The target is the toxin CcdB from a Geminicoccaceae bacterium.

Target sequence: MKQFDIVRYESTFGLVIESDLIPKERWVLVAPLIRNLPRAGALNPVIPVAGIDHVLHIRSMASVRRDALEDTGENVIDSRDAVIRAVDFLICGI

Starting binder sequence: MSLALLVAVISLYQDETGDGKFVYDMIKKNGGEISDEFVEKFRKKLLKYLKKRLEKRGIPKKKIKKVLKKISKQIKPVLEILAEEYKEAVNN

The two are predicted to dock like this:
């Protein structure tokens, strides 16, 4: 399980936020990817999951048990800058 | 500022700068222990990098100073938590 992997928690896709250098044996930091959520621009960027647009809800990121996650095999490294920008805006309260 | 958000900041700093090897290599070399010297060195690098990136985003200087001050205070506690997680992973 690598940074920017798309995973599934129950019926919801998630994006792995933690660096590959942080152990993910029990807990993984994940932000939800939600269809049909109104986009708020840079704070909630659009990320394609298997060609279907989802909205990254960075504010709702949380540690989730590793054994509750299913790997989809998709990784969205191309969205890296959009994710970094969303985190930058979140820490600044924008 | 939440622990999850601070971990995300550190993770994304490591990924973009390539300095992630430095953080976890130092923790690994010391058996999961971190020194005050390491914490201060990491704090300086992270804050310098974040300042430049937030300026590039066009965020007002006053807000940047406030954010960096908050993060600076929390660097040591977050690094201690990550070092403990590393110790647990190595011991298993």
């Amino acid at each position: 399980m690598k940074q920017f992997d798309i995973v599934r928690y129950e019926s919801t896709f998630g994006l792995v936020i933690e660096s590959d250098l942080i152990p993910k044996e029990r807990w993984v930091l994940v932000a939800p990817l939600i269809r049909n959520l109104p986009r708020a621009g840079a704070l909630n960027p659009v990320i394609p999951v298997a060609g279907i647009d989802h909205v990254l809800h960075i504010r709702s990121m949380a540690s989730v048990r590793r054994d509750a996650l299913e790997d989809t095999g998709e990784n969205v490294i191309d969205s890296r800058d959009a994710v970094i920008r969303a985190v930058d805006f979140l820490i600044c309260g924008i | 500022m939440s622990l999850a958000l601070l971990v995300a900041v550190i993770s994304l700093y490591q990924d973009e700068t390539g300095d992630g090897k430095f953080v976890y290599d130092m923790i690994k070399k010391n058996g999961g222990e971190i020194s005050d010297e390491f914490v201060e060195k990491f704090r300086k690098k992270l804050l310098k990098y974040l300042k430049k990136r937030l300026e590039k985003r066009g965020i007002p200087k006053k807000k940047i100073k406030k954010v960096l001050k908050k993060i600076s205070k929390q660097i040591k506690p977050v690094l201690e938590i990550l070092a403990e997680e590393y110790k647990e992973a190595v011991n298993n």

The structures here are computed rather than measured, so every effect on binding is a prediction.

The first mutant is L12I. Binder L12, in helix 1, rests against target F4, I84 and V87. The mutation is predicted to be neutral, and the starting design remains the running best. Isoleucine keeps I84 and V87 but loses F4, while binder E16 gains a salt bridge to target R80. This hydrophobic patch appears to tolerate either shape.

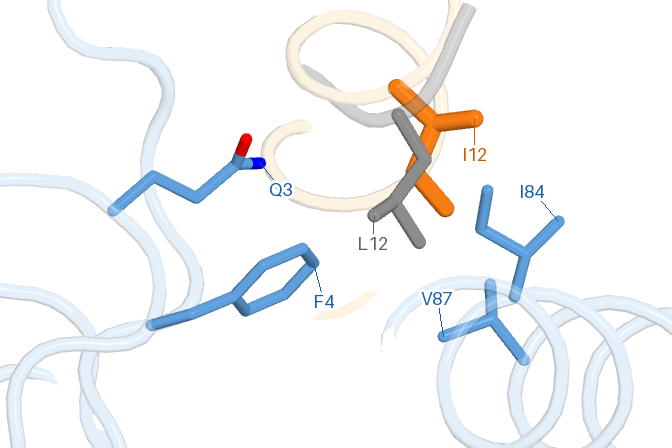
L12I near target F4, I84 and V87, with the old side chain gray, the new one orange and target residues blue. Dashes in these pictures mark polar contacts in a single prediction; a bond that most other predictions lack is treated as absent in the text.

S11A removes a helix 1 hydroxyl from a residue that touches target E18 and S19 and hydrogen-bonds to the S19 backbone. The mutant scores above the start and becomes the running best. Alanine gives up S19, stays against E18 and forms a backbone hydrogen bond to target Q3. Its strong helix preference and a slightly different seating may outweigh the lost bond.

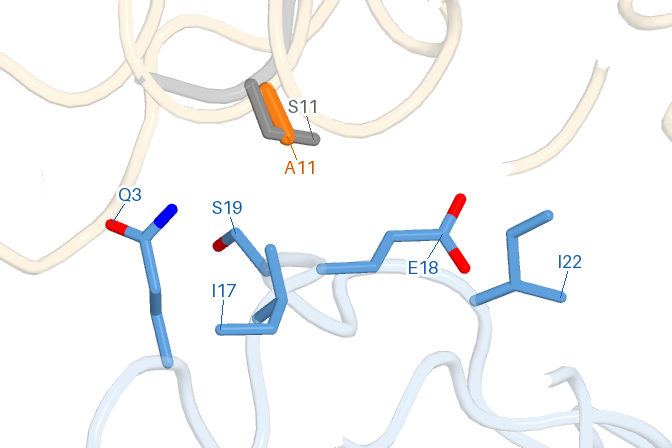
S11A beside target Q3, E18 and S19.

In E16P/L50M/L54I, binder E16 only grazes target R80, whereas L50 and L54 in helix 3 both meet target I91, and L54 also reaches D88 and C92. The combination is predicted to be strongly deleterious. No reliable complex emerges. Proline may disrupt helix 1, though reshaping the two leucines could also be responsible.

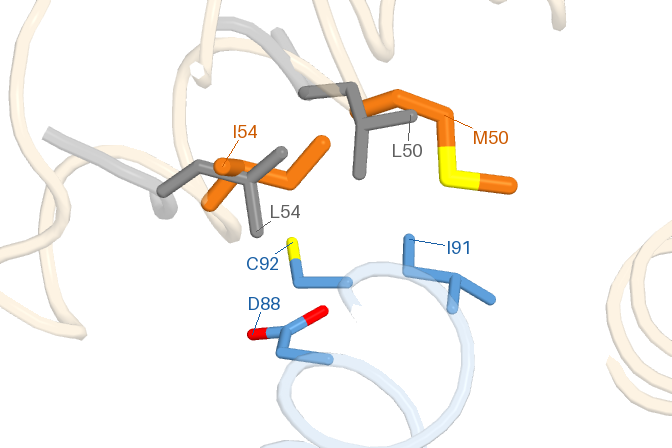
L54I and L50M overlaid on the earlier pose, near target D88, I91 and C92.

A8M enlarges a helix 1 alanine that lies against target M61. Predicted binding weakens sharply, and the binder's placement becomes uncertain. Methionine is chemically suited to a nonpolar surface, so the likely problem is space: the helix seems to lie too close for a long side chain.

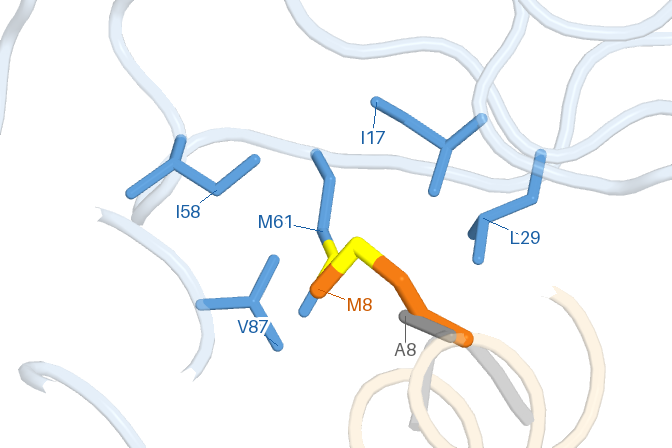
A8M among target I17, L29, M61 and V87.

V7A/V9P replaces two helix 1 valines, which contact target L29 and I91 respectively. It scores far below the running best, with no dependable binding mode. Alanine offers less nonpolar surface, and proline cannot donate a helical hydrogen bond, so both packing and the helix itself may suffer.

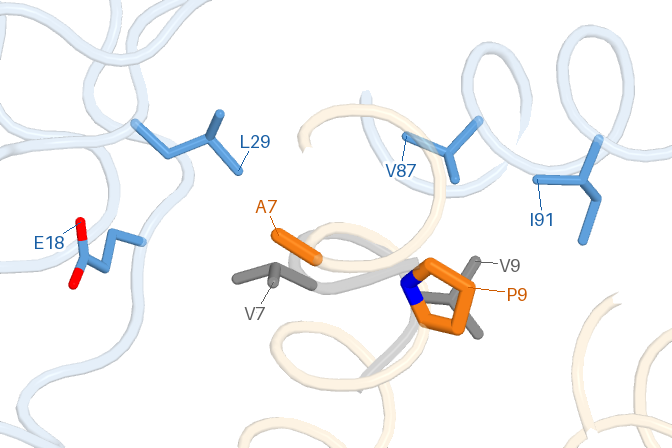
V7A and V9P with target E18, L29, V87 and I91.

L50Y puts an aromatic ring where binder L50 touches target I91. The predicted effect is severely deleterious, and the model finds no convincing arrangement. A rigid, hydroxyl-tipped ring probably fits poorly in the space that leucine fills.

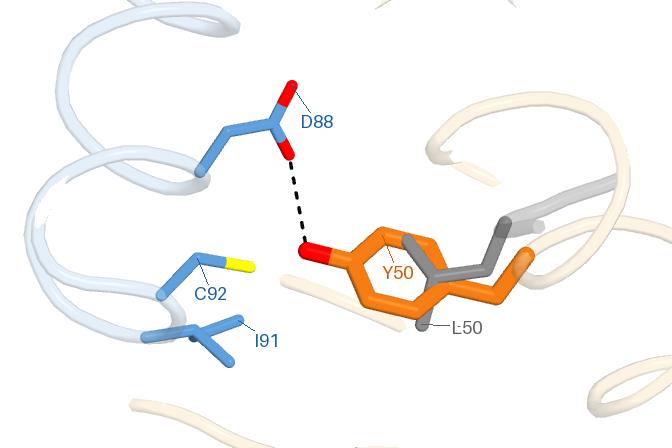
L50Y near target D88, I91 and C92.

L5Q/F22Y alters binder L5, which lies on target L90 and I91, and F22, a helix 2 residue without a lasting target contact. The pair is predicted to be neutral and is not kept. Glutamine touches target M61 and L90, while tyrosine stays clear of the target. The methylene groups of glutamine may stand in for part of the leucine.

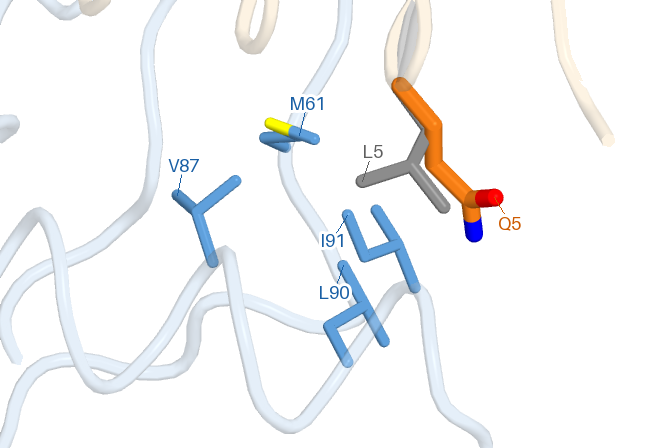
L5Q beside target M61, L90 and I91.

L5E/A8Q/E88K changes the same leucine, the alanine against target M61, and binder E88, a helix 4 residue with no steady partner on the target. This mutant is predicted to weaken binding greatly and lacks a credible pose. A charge on a hydrophobic surface and crowding at position 8 are both plausible causes.

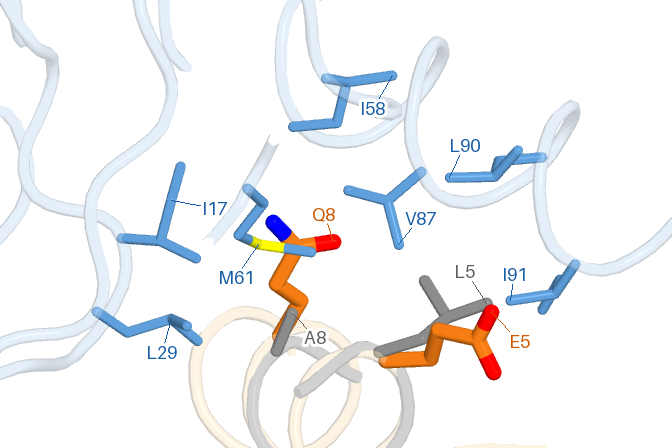
L5E and A8Q overlaid on the earlier pose, near target L29, M61, L90 and I91.

In D25E/R57Y/I59P, binder D25 is away from the interface. R57, in helix 3, forms salt bridges with target D81 and D88 while lying against the like-charged R85, and the loop residue I59 covers target F89, C92 and I94. The mutant scores below the running best. E25 still makes no contact, tyrosine merely brushes D88, and proline retains only C92. Lost charge pairing and lost nonpolar coverage could each contribute.

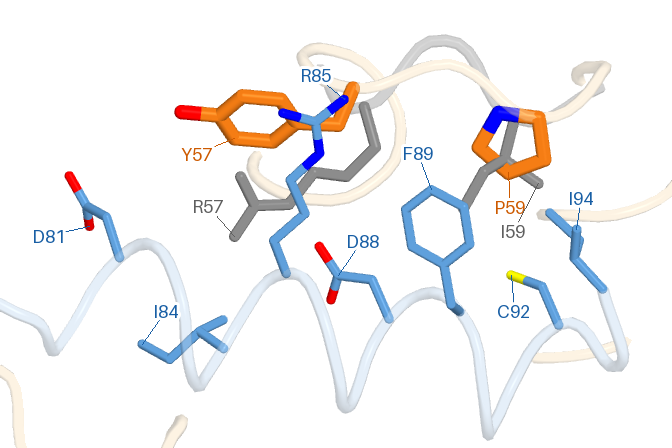
R57Y and I59P with target D81, R85, D88, F89, C92 and I94.

V7A/Q14M shortens the valine on target L29 and replaces binder Q14, which has no persistent target contact. The change is predicted to be deleterious. Alanine scarcely reaches L29, methionine finds no partner, and binder D15 loses its contact with target Q3. Thinner packing on L29 is a reasonable explanation, although V7A is not isolated.

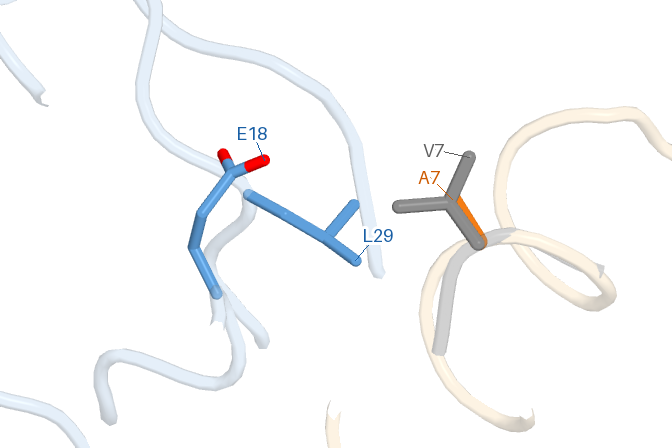
V7A beside target E18 and L29.

L5W/L54K/N92Y involves binder L5, on target L90 and I91; binder L54, on target D88, I91 and C92; and the binder's terminal N92, which has no stable contact. The mutant scores far below the running best and cannot be placed with confidence. Tryptophan may be too bulky, and lysine, though complementary to D88, would bring a charge against I91.

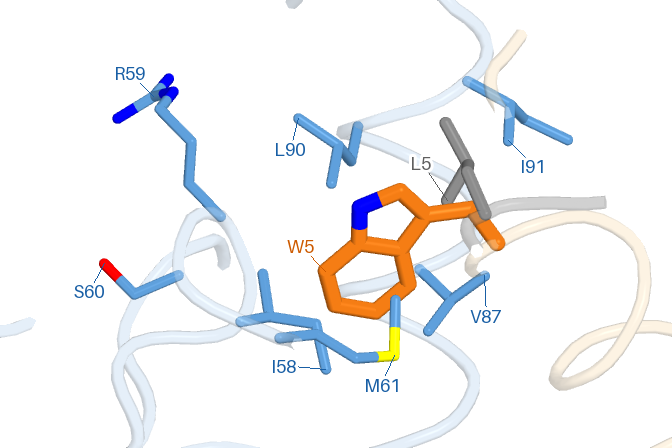
L5W overlaid on the earlier pose, near target M61, V87, L90 and I91.

A8L/L50Y revisits the alanine on target M61 and the leucine on target I91. A large loss of binding is predicted, again without a well-defined complex. L50Y was already strongly deleterious alone, so this result says little about leucine at position 8.

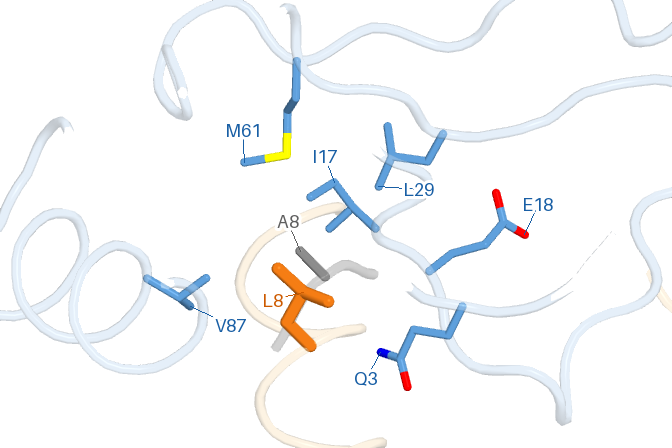
A8L among target I17, L29, M61 and V87.

A11D introduces a carboxylate where binder A11 touches target E18 and hydrogen-bonds through its backbone to target Q3. It is predicted to be highly deleterious. No trustworthy pose remains, probably because aspartate is both crowded and repelled by E18.

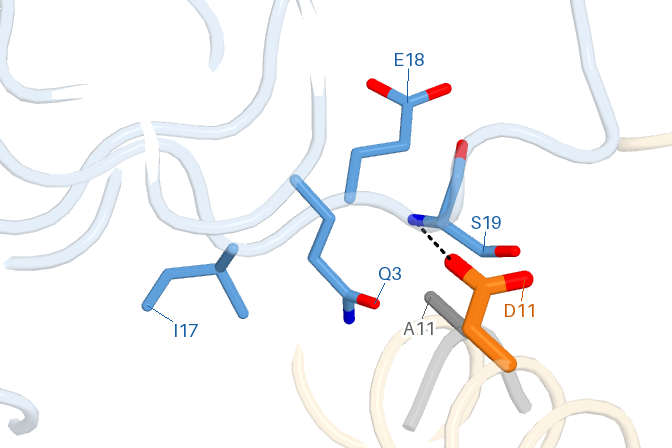
A11D near target Q3, I17, E18 and S19.

F22M exchanges the helix 2 phenylalanine, which does not engage the target. Predicted binding is essentially unchanged, and the mutation is not adopted. Methionine also stays out of the interface, consistent with a tolerant position.

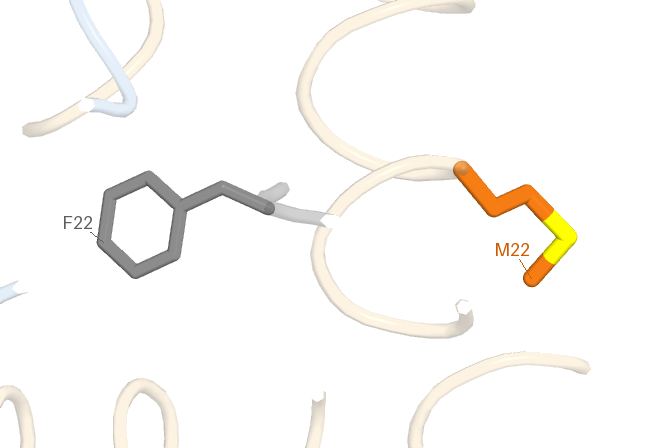
F22M with the old binder overlaid on the new pose and no target residue close enough to draw.

A4F/D15H/R53Y places rings at three binder sites. A4 skims target L29 and M61, D15 touches target Q3 and has a backbone hydrogen bond with R80, and R53 lies on target I84 and forms a salt bridge with D88. The mutant scores well below the running best, and its docking is unresolved. Added bulk along helix 1 or loss of the salt bridge could account for this.

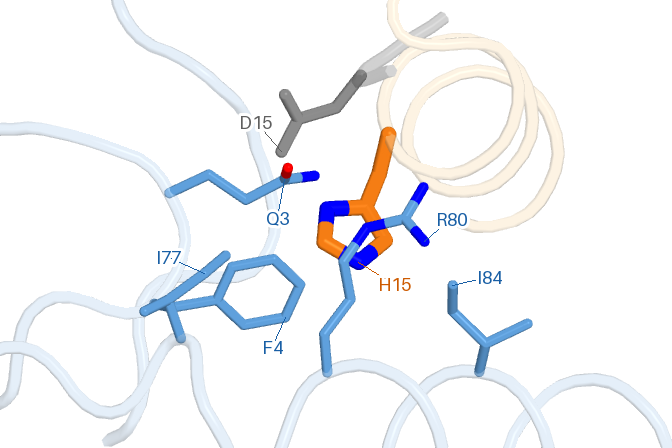
D15H overlaid on the earlier pose, near target Q3, F4, R80 and I84.

V7I/D15S lengthens the valine on target L29 and trims the aspartate beside target Q3 and R80. The pair is predicted to strengthen binding and is carried forward as the running best. Isoleucine reaches target E18 as well as L29, and serine hydrogen-bonds to Q3 and R80 while keeping the backbone bond. Binder R57 loses its salt bridge to target D81 but packs against D88. Fuller packing and a compact polar group may both help, though their shares cannot be separated.

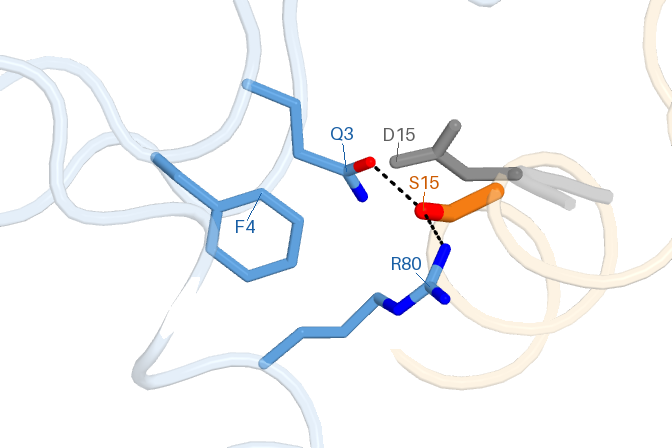
D15S with target Q3, F4 and R80.

N92G removes the binder's terminal side chain, which now lightly touches target R26. The predicted effect is neutral, so the running best stands. Glycine makes no steady contact, suggesting that this glancing interaction matters little.

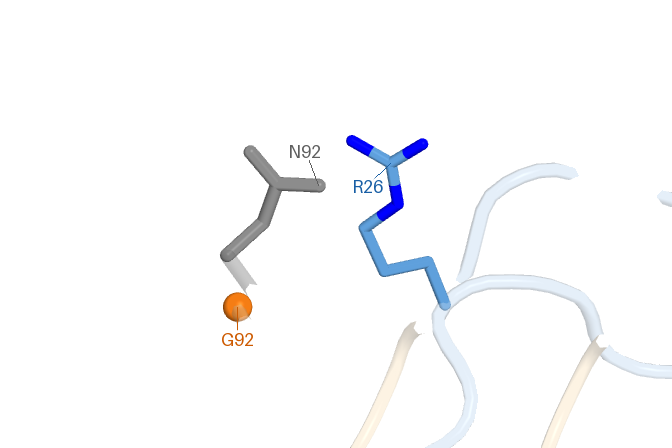
N92G near target R26.

A4N/A11S/Y24E changes binder A4, at the fringe of target L29 and M61; A11, against target Q3 and E18; and Y24, in helix 2, which rests on target I22 and P23. The combination is predicted to be beneficial and becomes the running best. Asparagine settles on L29, and E24 leaves the interface. Serine regains its hydrogen bond to the target S19 backbone while keeping the bond to Q3, and binder Q14 now also hydrogen-bonds to S19. This polar network may explain the gain, but alanine outscored serine earlier, so serine's value is uncertain and may depend on its neighbors.

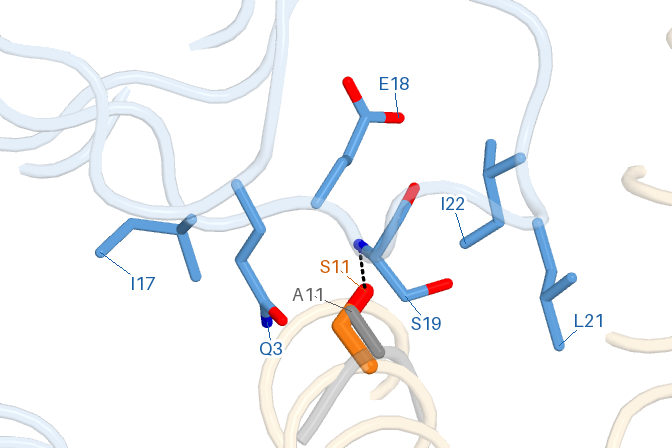
A11S beside target Q3, E18, S19 and L21.

S15E/R57L replaces the serine bonded to target Q3 and R80, along with the arginine that lies against target R85 and forms a salt bridge with D88. The mutant scores far below the running best. Glutamate gains a salt bridge to R80 but loses the hydrogen bond to Q3, and leucine touches D88 without balancing its charge. The new ion pair apparently cannot offset these losses, and neither mutation can be singled out.

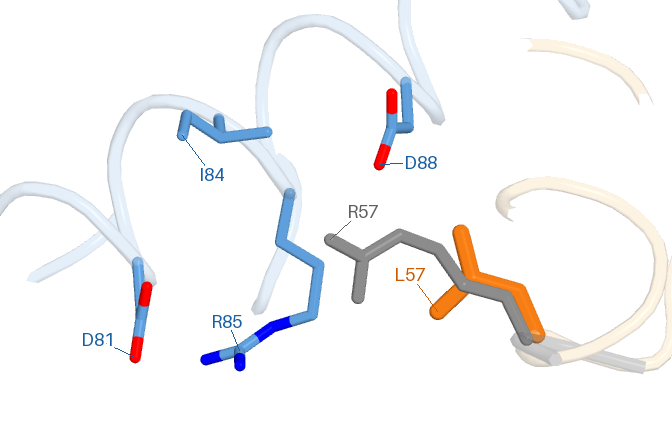
R57L with target D81, I84, R85 and D88.

The best design overall is the one reached with A4N/A11S/Y24E. It differs from the start by A4N/V7I/D15S/Y24E, with position 11 back at serine, and is predicted to bind much more strongly, in a confidently modeled complex.

Final binder sequence: MSLNLLIAVISLYQSETGDGKFVEDMIKKNGGEISDEFVEKFRKKLLKYLKKRLEKRGIPKKKIKKVLKKISKQIKPVLEILAEEYKEAVNN

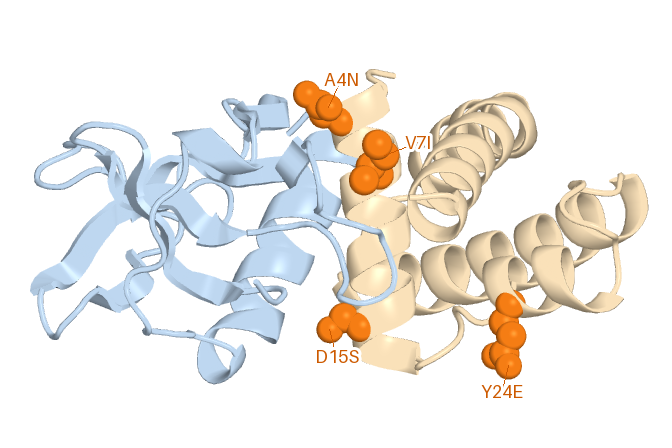
The final complex, with the target pale blue, the binder pale orange and side chains that differ from the start as orange spheres.

The predictions favor a binder that lays helix 1 closely along the target's nonpolar surface. That means a branched aliphatic residue at binder position 7 for target L29, alanine at 8 against M61, and leucine or isoleucine at 12 for I84 and V87. Position 5, near target L90, takes leucine and tolerates glutamine. Beside target Q3, S19 and R80, the favored residues are uncharged: alanine or serine at 11, glutamine at 14 and serine at 15.

Along the target's last helix, the models favor keeping binder L50 and L54 near I91, I59 over F89 and C92, and R53 and R57 paired with D88, although most of this evidence comes from combined mutations. Binder positions 22 and 92 appear permissive. The clearest things to avoid are a long side chain at 8, aspartate at 11 and tyrosine at 50. Prolines in helix 1 and loss of either arginine also appear only in mutants predicted to bind more weakly.